# Design review: a minibinder for a phage head-tail connector protein

The target was the phage gp6-like head-tail connector protein from Sporolactobacillus.

Target sequence: MPLTVDTLKSQLRIDSTDDDAFISELLAEAQDYIIHSVDSTQDISVYETHLMFDRACALLVGHWYFNRQQSYTASRMLPLDIPFGVTEIISMLRGIMIITPDPTTTSTGGGF

Starting binder sequence: SEESEELLELLYTLREESKDAEVDPQEVIFIIEILKDEFSEEVREEVEEIEENASEELPAYEIFDKLYQLKKNQ

This is the structural model for those sequences.
């Protein structure tokens, strides 16, 4: 089930519509980040069949959305920080994508 | 189910990885909020208590273990 802006807002407890377009852009960026971190050769429709993909995207969107409100923060607030949990999901998805059935791929392909 | 197994594996991994890392309590709370819908409403009060414990500076691995056991018992 694809993640939507409305579902993200519910999970993040955002009650207004003022940031809907921004949240939509963050979701697209999060999806792209996860896909390229896991396996950029596979279409997003494969990723959307996995609950963990939606959860990683939600974690990233929430991290980026709420950290934008700390535009003046101590030097340790870097925009490229990856929240705890996302790295673990990326690793799990990498394992899943390696074992995804492929009509031409042998089980010994890949390598890690 | 396959979705339940993915959640259990994630919670197990989060528990193990957090034993050697200092995880900000706010990050633990975010994770709970994102995963909350994967728990049945029967245990919603228990999930809320676990989330409250995360804000009380308990070690992250203890929080993830509580979530793991709760989901495992569903």
């Amino acid at each position: 089930m694809p993640l939507t802006v409305d579902t993200l807002k519910s999970q993040l407890r955002i009650d207004s519509t003022d940031d809907d377009a921004f949240i939509s852009e963050l979701l697209a960026e999060a999806q792209d980040y996860i896909i390229h971190s896991v396996d950029s050769t596979q279409d997003i429709s494969v990723y959307e069949t996995h609950l963990m993909f939606d959860r990683a995207c939600a974690l990233l969107v929430g991290h980026w959305y709420f950290n934008r409100q700390q535009s003046y923060t101590a030097s340790r607030m870097l925009p490229l920080d990856i929240p705890f949990g996302v790295t673990e999901i990326i690793s799990m998805l990498r394992g899943i994508m390696i074992i995804t059935p492929d009509p031409t791929t042998t089980s010994t392909g890949g390598g890690f | 189910s396959e979705e339940s197994e993915e959640l259990l594996e994630l919670l197990y991994t989060l528990r193990e990885e957090s034993k050697d890392a200092e995880v900000d309590p706010q990050e633990v709370i975010f994770i709970i909020e994102i995963l909350k819908d994967e728990f049945s409403e029967e245990v919603r009060e228990e999930v809320e208590e676990i989330e409250e414990n995360a804000s009380e500076e308990l070690p992250a691995y203890e929080i993830f273990d509580k979530l793991y056991q709760l989901k495992k018992n569903q």

All structures and binding effects described here were predicted, not measured.

## Round 1: L7Y and L10E

The call for L7Y with L10E was that predicted binding went down. On the binder's first helix, L7 had grazed target M52 and L10 had rested against target I89. The variant could not be placed reliably, so its contacts were unknown, but a carboxylate plausibly suited that nonpolar patch poorly. The starting design remained the baseline.

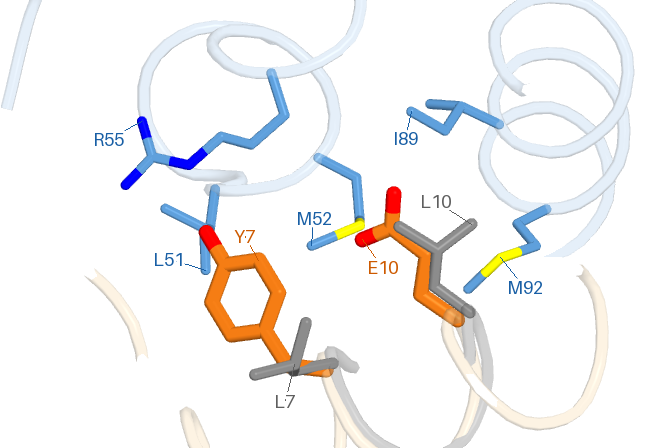
L7Y and L10E laid onto the earlier pose near target M52 and I89, with old side chains gray, new ones orange and target residues blue. Each close-up shows one of several predicted models, with close polar atoms joined by dashes; the text counts only contacts that most of the models share.

## Round 2: L35A, D37E and F64Y

Predicted affinity after L35A, D37E and F64Y was greatly reduced, and the set was dropped. On helix 2, L35 had leaned on target R55 and D37 had brushed target Q11, while F64 on helix 4 had met target F84. No dependable pose emerged. Shrinking the leucine and adding a hydroxyl to the ring may both have disturbed nonpolar packing.

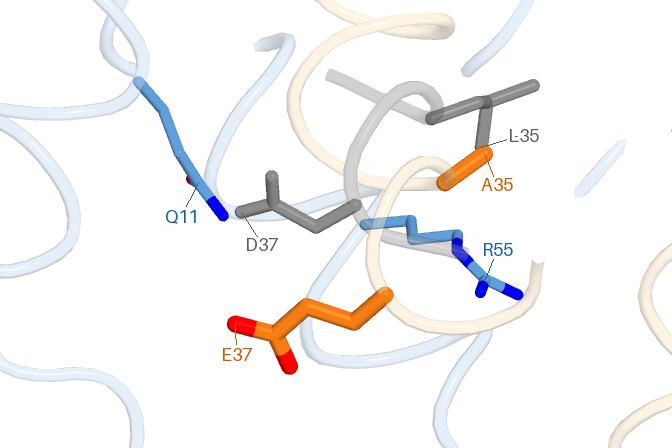
L35A and D37E with target Q11 and R55.

## Round 3: L10F, E17M and F30I

L10F, E17M and F30I together made no appreciable difference to modelled binding, so the baseline stood. Binder F10 reached target M52 and M92 as well as I89. M17 stayed against target F84 and E88 without the glutamate's charge repulsion, and I30 still met target G62 and F66. Gains may have been offset by losses elsewhere, including the contact between binder I31 and target F84.

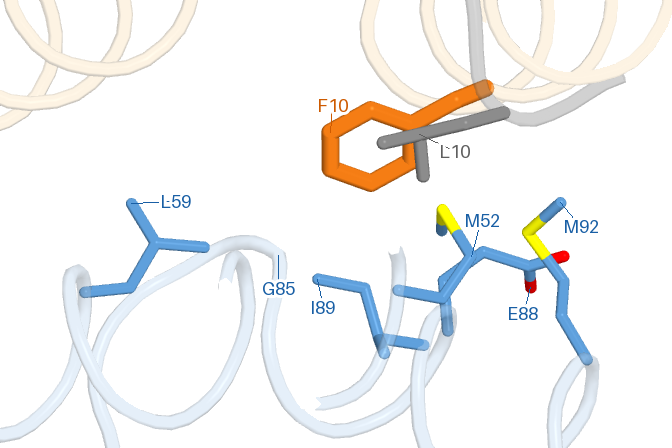
L10F among target M52, I89 and M92.

## Round 4: V23I

The computed effect of V23I was favorable for binding, and the variant became the baseline. This binder loop position touched target F84 before and after. Nearby, binder Q26 and E27 gained contact with target F66, and E27 hydrogen-bonded to target H63, although binder I31 and F64 left F84. The extra carbon may have helped by shifting how helix 2 sat.

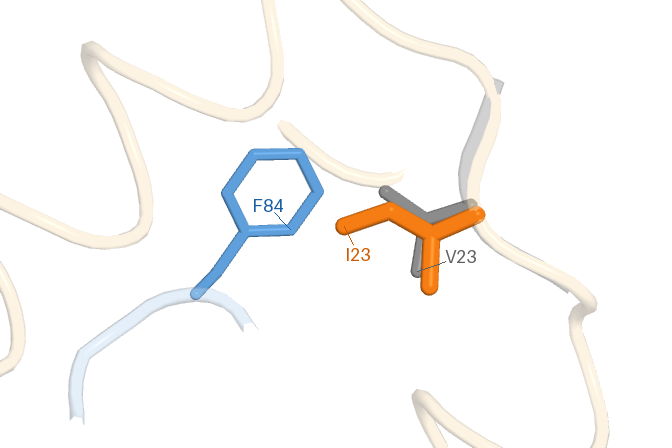
V23I beside target F84, with the old binder laid onto the new pose.

## Round 5: E9K, L14K and I34S

For E9K, L14K and I34S, the prediction was weaker binding, and none was kept. Position 9 stayed against target M92, but K14 gave up the leucine's contact with target F84 and only skimmed P83 and G85. I34 had nestled among target R55, A58 and L59, whereas S34 met Q11 instead. Lost hydrophobic packing on both helices was a likely cost.

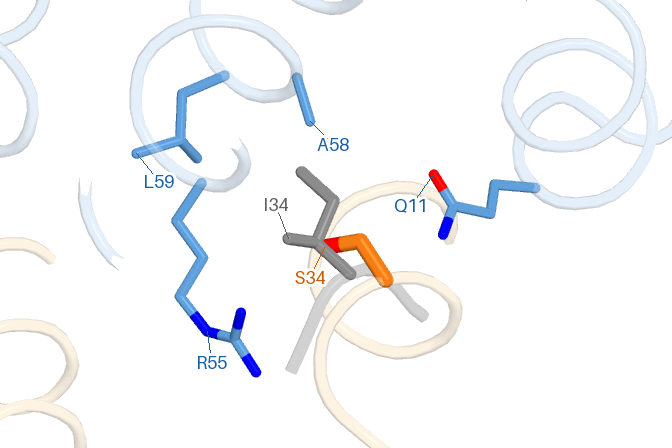
I34S with target Q11, R55, A58 and L59.

## Round 6: E6D, E17F and I34L

Modelled affinity after E6D, E17F and I34L was reduced, leaving the baseline unchanged. The shorter D6 kept target M92 but lost M52, and F17 met target F84 as the glutamate had. L34 retained target A58 and L59 but not R55. Leucine's different branching may have fitted less well, although its effect was not isolated.

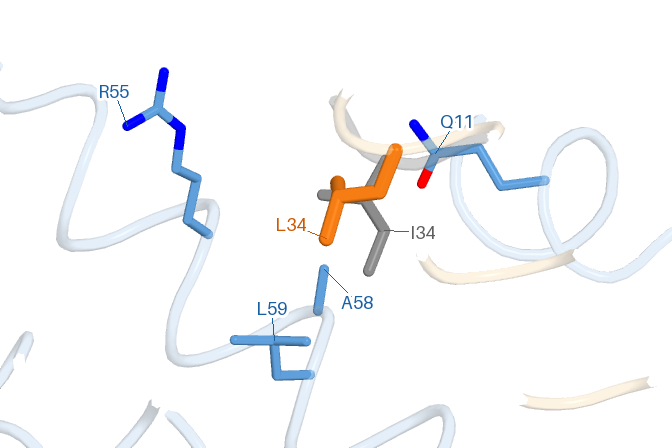
I34L against target R55, A58 and L59.

## Round 7: E38D

E38D was predicted to bind better and was carried forward. On helix 2, E38 had both lain against target R55 and formed a salt bridge with it, while D38 kept only the bridge. The contacts did not explain the gain, though a shorter acid might hold the same charge pair with less flexibility to lose.

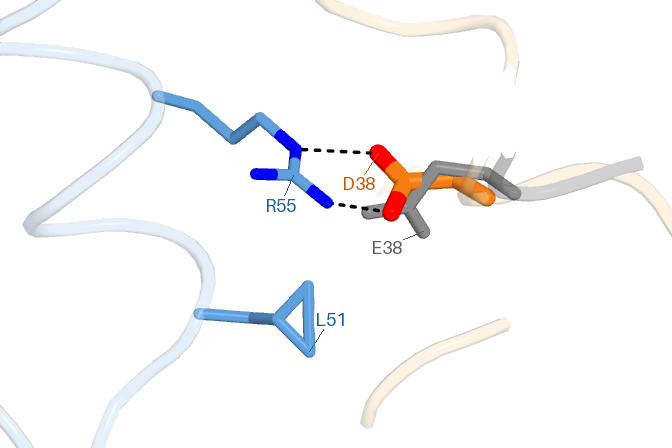
E38D near target L51 and R55.

## Round 8: L10K and I31L

The expected effect of L10K with I31L was strongly unfavorable for binding, and both were discarded. L10 had sat against target G85 and I89, and I31 on helix 2 against target L59. The variant had no trustworthy pose. As in round 1, a charge had replaced the leucine at position 10, suggesting a penalty for burying it.

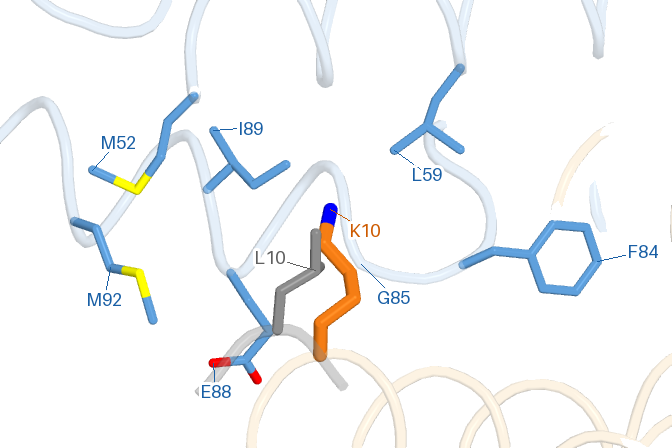
L10K among target M52, G85, E88 and I89.

## Round 9: E6V, I34D and L35E

The call for E6V, I34D and L35E was that predicted binding fell sharply, so the baseline held. E6 had touched target M52 and M92, I34 had covered target R55, A58 and L59, and L35 had just reached R55. No reliable complex was obtained. The nearby arginine apparently could not compensate for putting acids on a largely nonpolar face of helix 2.

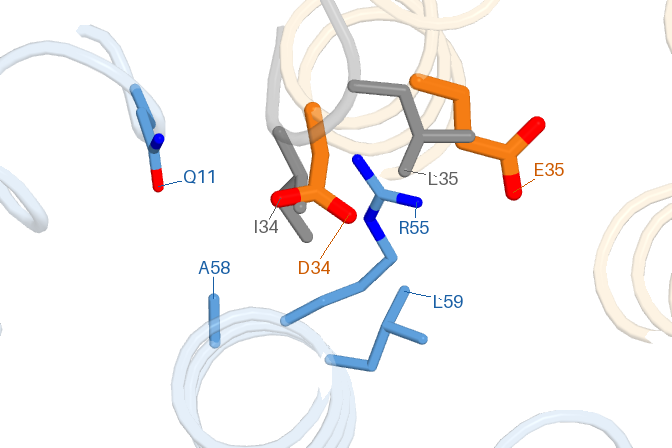
I34D and L35E near target R55, A58 and L59.

## Round 10: E27D and F30L

Computed affinity after E27D and F30L improved, and both helix 2 substitutions entered the baseline. F30 had spread across target Q11, L12, A58, G62 and F66, whereas L30 settled onto L59, G62 and H63. D27 lost the glutamate's hydrogen bond to target H63, only brushing it, P83 and F84. Binder E6 also gained a hydrogen bond to the backbone of target L51. Leucine may have fitted more neatly over the glycine, but the gain belonged to the pair.

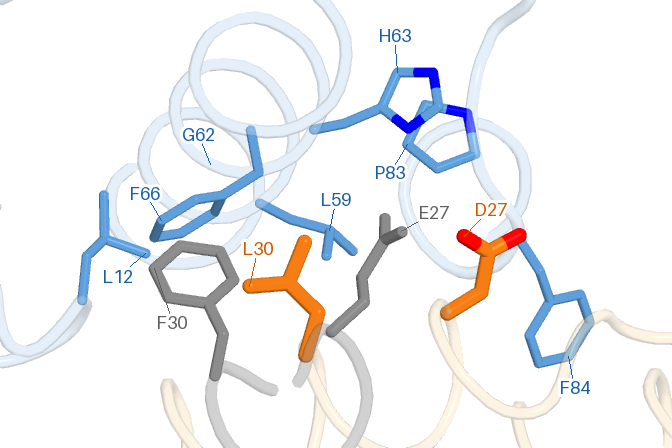
E27D and F30L with target L59, G62, H63 and F66.

## Round 11: L35Q

L35Q came out worse for predicted binding and was not retained. The leucine had lain against target R55, which the glutamine scarcely reached, and binder I34 lost contact with target L12. This lone substitution suggested that position 35 needed a hydrophobic side chain, perhaps to cover the arginine's aliphatic stem.

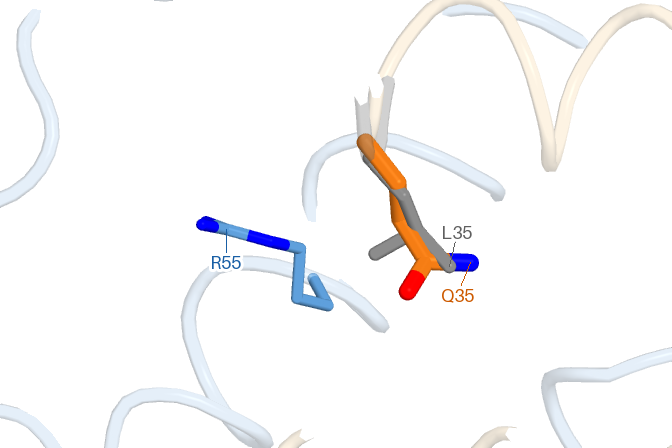
L35Q beside target R55.

## Round 12: E3L, E9D and I31M

The modelled effect of E3L, E9D and I31M was unfavorable for binding, and the baseline stayed. On helix 1, position 3 met target L51 either way, but D9 lost target M52 and kept only a glancing contact with M92. M31 held target L59 while losing the isoleucine's contact with F84. Either loss could have contributed.

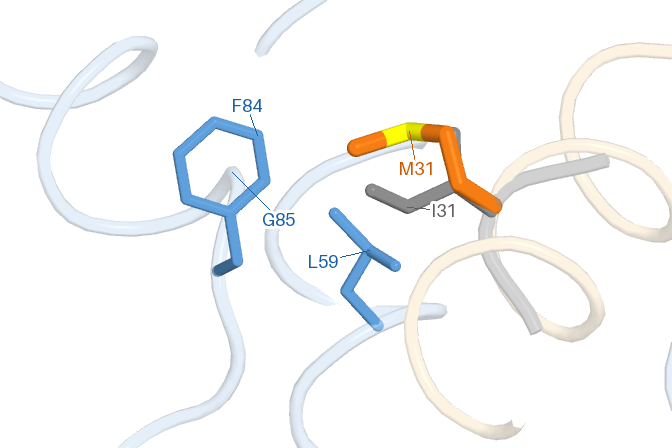
I31M with target L59, F84 and G85.

## Round 13: Q26L and L30V

For Q26L with L30V, the prediction was much weaker binding, and the pair was dropped. Position 26 on helix 2 made no lasting target contact in either form. V30 kept target G62 but lost L59 and H63, so valine may have been too short to span the site. An effect of Q26L could not be excluded.

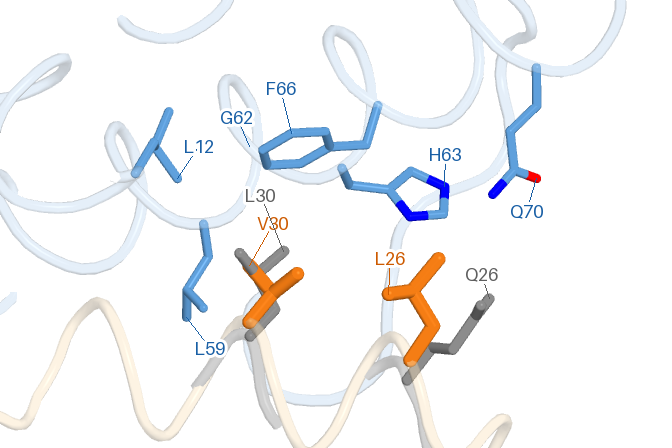
Q26L and L30V with target L59, G62, H63 and Q70.

## Round 14: L10K, S18L and E33R

Predicted affinity after L10K, S18L and E33R was greatly reduced, and none advanced. K10 met target E88 and I89, again bringing a charge to the leucine's site, while position 18 stayed on target F84. On helix 2, E33 had formed a salt bridge with target R13, and R33 put a positive charge against it instead. Repulsion and charge burial were both plausible costs.

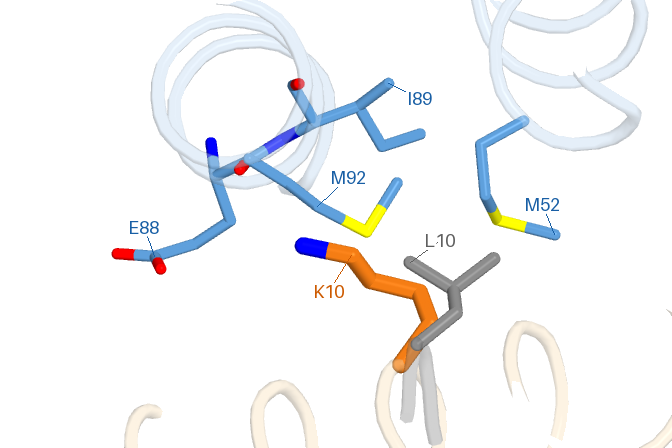
L10K near target M52, E88, I89 and M92.

## Round 15: I23V and I34V

I23V with I34V was predicted to bind better and became the baseline. Position 23 returned to its original valine, still touching target F84. V34 kept target A58 and L59 and exchanged L12 for R55. Binder D27 now lay against target P83 and F84 and hydrogen-bonded to the F84 backbone. The smaller side chains may have allowed closer seating, and the advantage of I23 in round 4 was either outweighed or dependent on its surroundings.

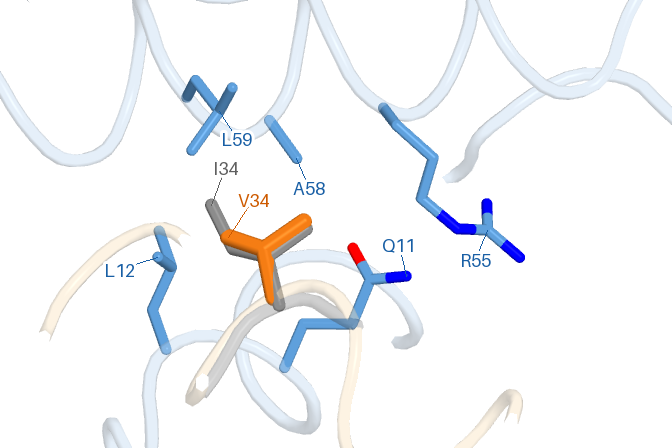
I34V among target L12, R55, A58 and L59.

## Round 16: L7V, E33W and L35F

The computed effect of L7V, E33W and L35F was favorable for binding, and all were carried forward. V7 met target M52, where L7 had lacked a stable contact, and F35 reached target M52 as well as R55. W33 traded the salt bridge and a backbone hydrogen bond with target R13 for packing across L12, R13 and F66. Meanwhile, binder E51 on helix 3 took up a salt bridge with R13. Broader nonpolar coverage, with the arginine still paired, probably helped.

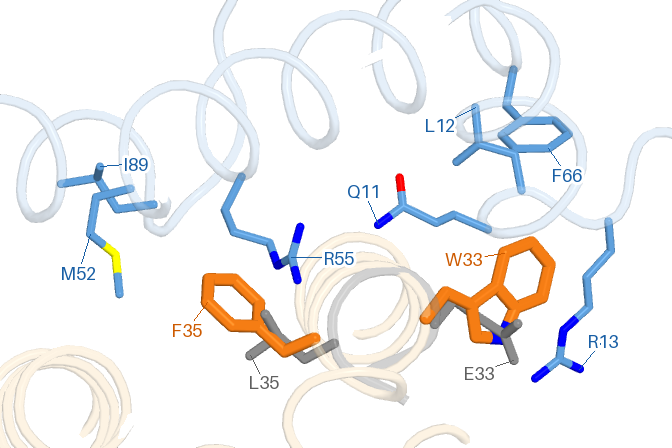
E33W and L35F with target L12, R13, M52, R55 and F66.

## Round 17: E6D, E17D and L30I

The call for E6D, E17D and L30I was that predicted binding stayed about flat, so the baseline was retained. D6 still met target M52 and M92, and D17 remained against target F84 and the like-charged E88. I30 kept target L59 and G62 but lost H63, to which binder D27 now hydrogen-bonded after leaving target F84. These shifts may have roughly cancelled.

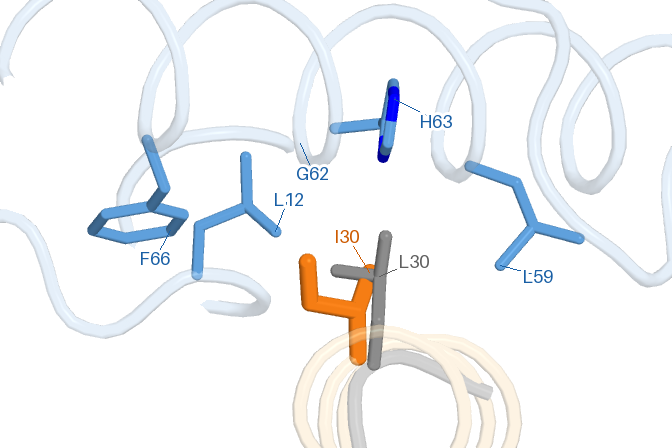
L30I against target L59, G62 and H63.

## Round 18: E6L

Modelled affinity after E6L was essentially unchanged, and the substitution was not adopted. The leucine kept the glutamate's contacts with target M52 and M92 and added I96. Extra nonpolar contact near the start of helix 1 appeared to bring little benefit.

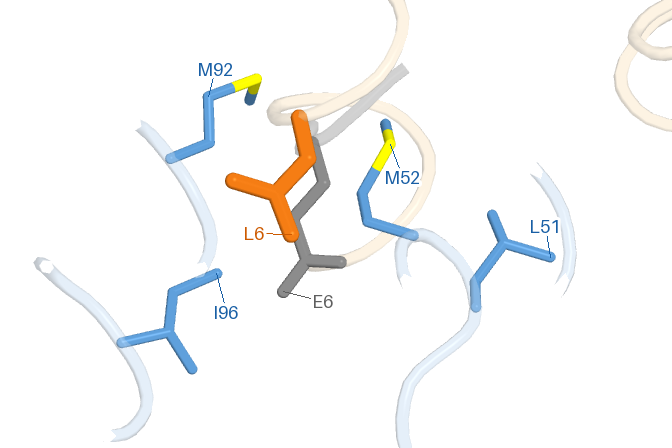
E6L near target M52, M92 and I96.

## Round 19: L14Q and F64G

The expected effect of L14Q with F64G was unfavorable for binding, and neither was kept. Q14 retained target F84, lost E88 and gained G85, including a hydrogen bond to its backbone. G64 lost the ring's contact with target F84, and binder D27 also let go of that residue. The new bond probably could not repay the thinner packing, and glycine may have loosened helix 4.

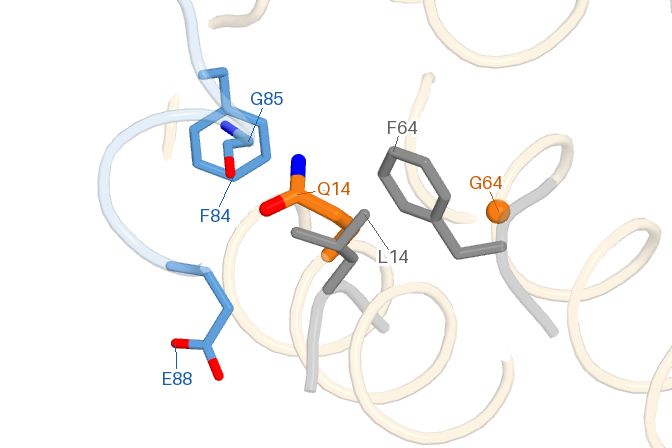
L14Q and F64G with target F84, G85 and E88.

## The resulting design

The round 16 design was the best overall and was predicted to bind far better than the start, with a confidently modelled interface. It carried L7V, E27D, F30L, E33W, I34V, L35F and E38D.

Final binder sequence: SEESEEVLELLYTLREESKDAEVDPQDVILIIWVFKDDFSEEVREEVEEIEENASEELPAYEIFDKLYQLKKNQ

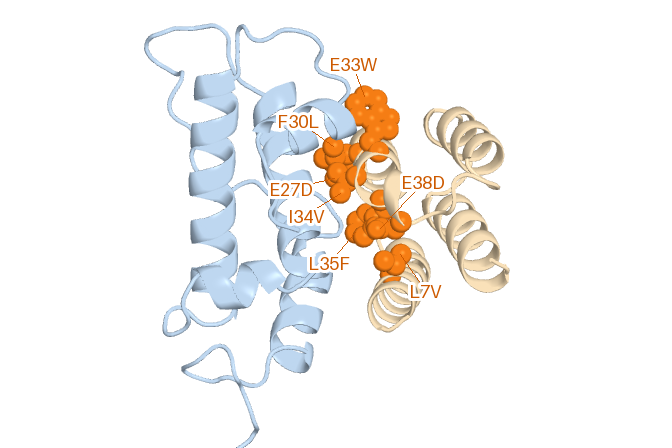
The whole final complex, with the target pale blue, the binder pale orange and side chains that differ from the start as orange spheres.

## What this target wants from a binder

The predictions favored a hydrophobic face on helix 2 with carefully sized side chains: leucine or possibly isoleucine at 30 over target L59 and G62, isoleucine at 31, and valine at 34 against target R55, A58 and L59. Aromatics suited 33, facing target L12, R13 and F66, and 35, facing target M52 and R55. Acids bordered this face, with binder D38 pairing with target R55, binder E51 with target R13, and binder D27 bonding to the target F84 backbone.

They also favored a nonpolar residue at binder position 10 against target M52, I89 and M92, and hydrophobic residues at 14, 23 and 64 around target F84. Positions 6 and 17 appeared more tolerant.

Weaker predicted binding accompanied charge at 10, polar residues at 14, 34 or 35, valine at 30, arginine at 33, leucine at 34, and truncation at 35 or 64, making these the changes to avoid. Only V23I, E38D, L35Q and E6L were tested alone, so the other preferences remained inferences from contacts and combined substitutions.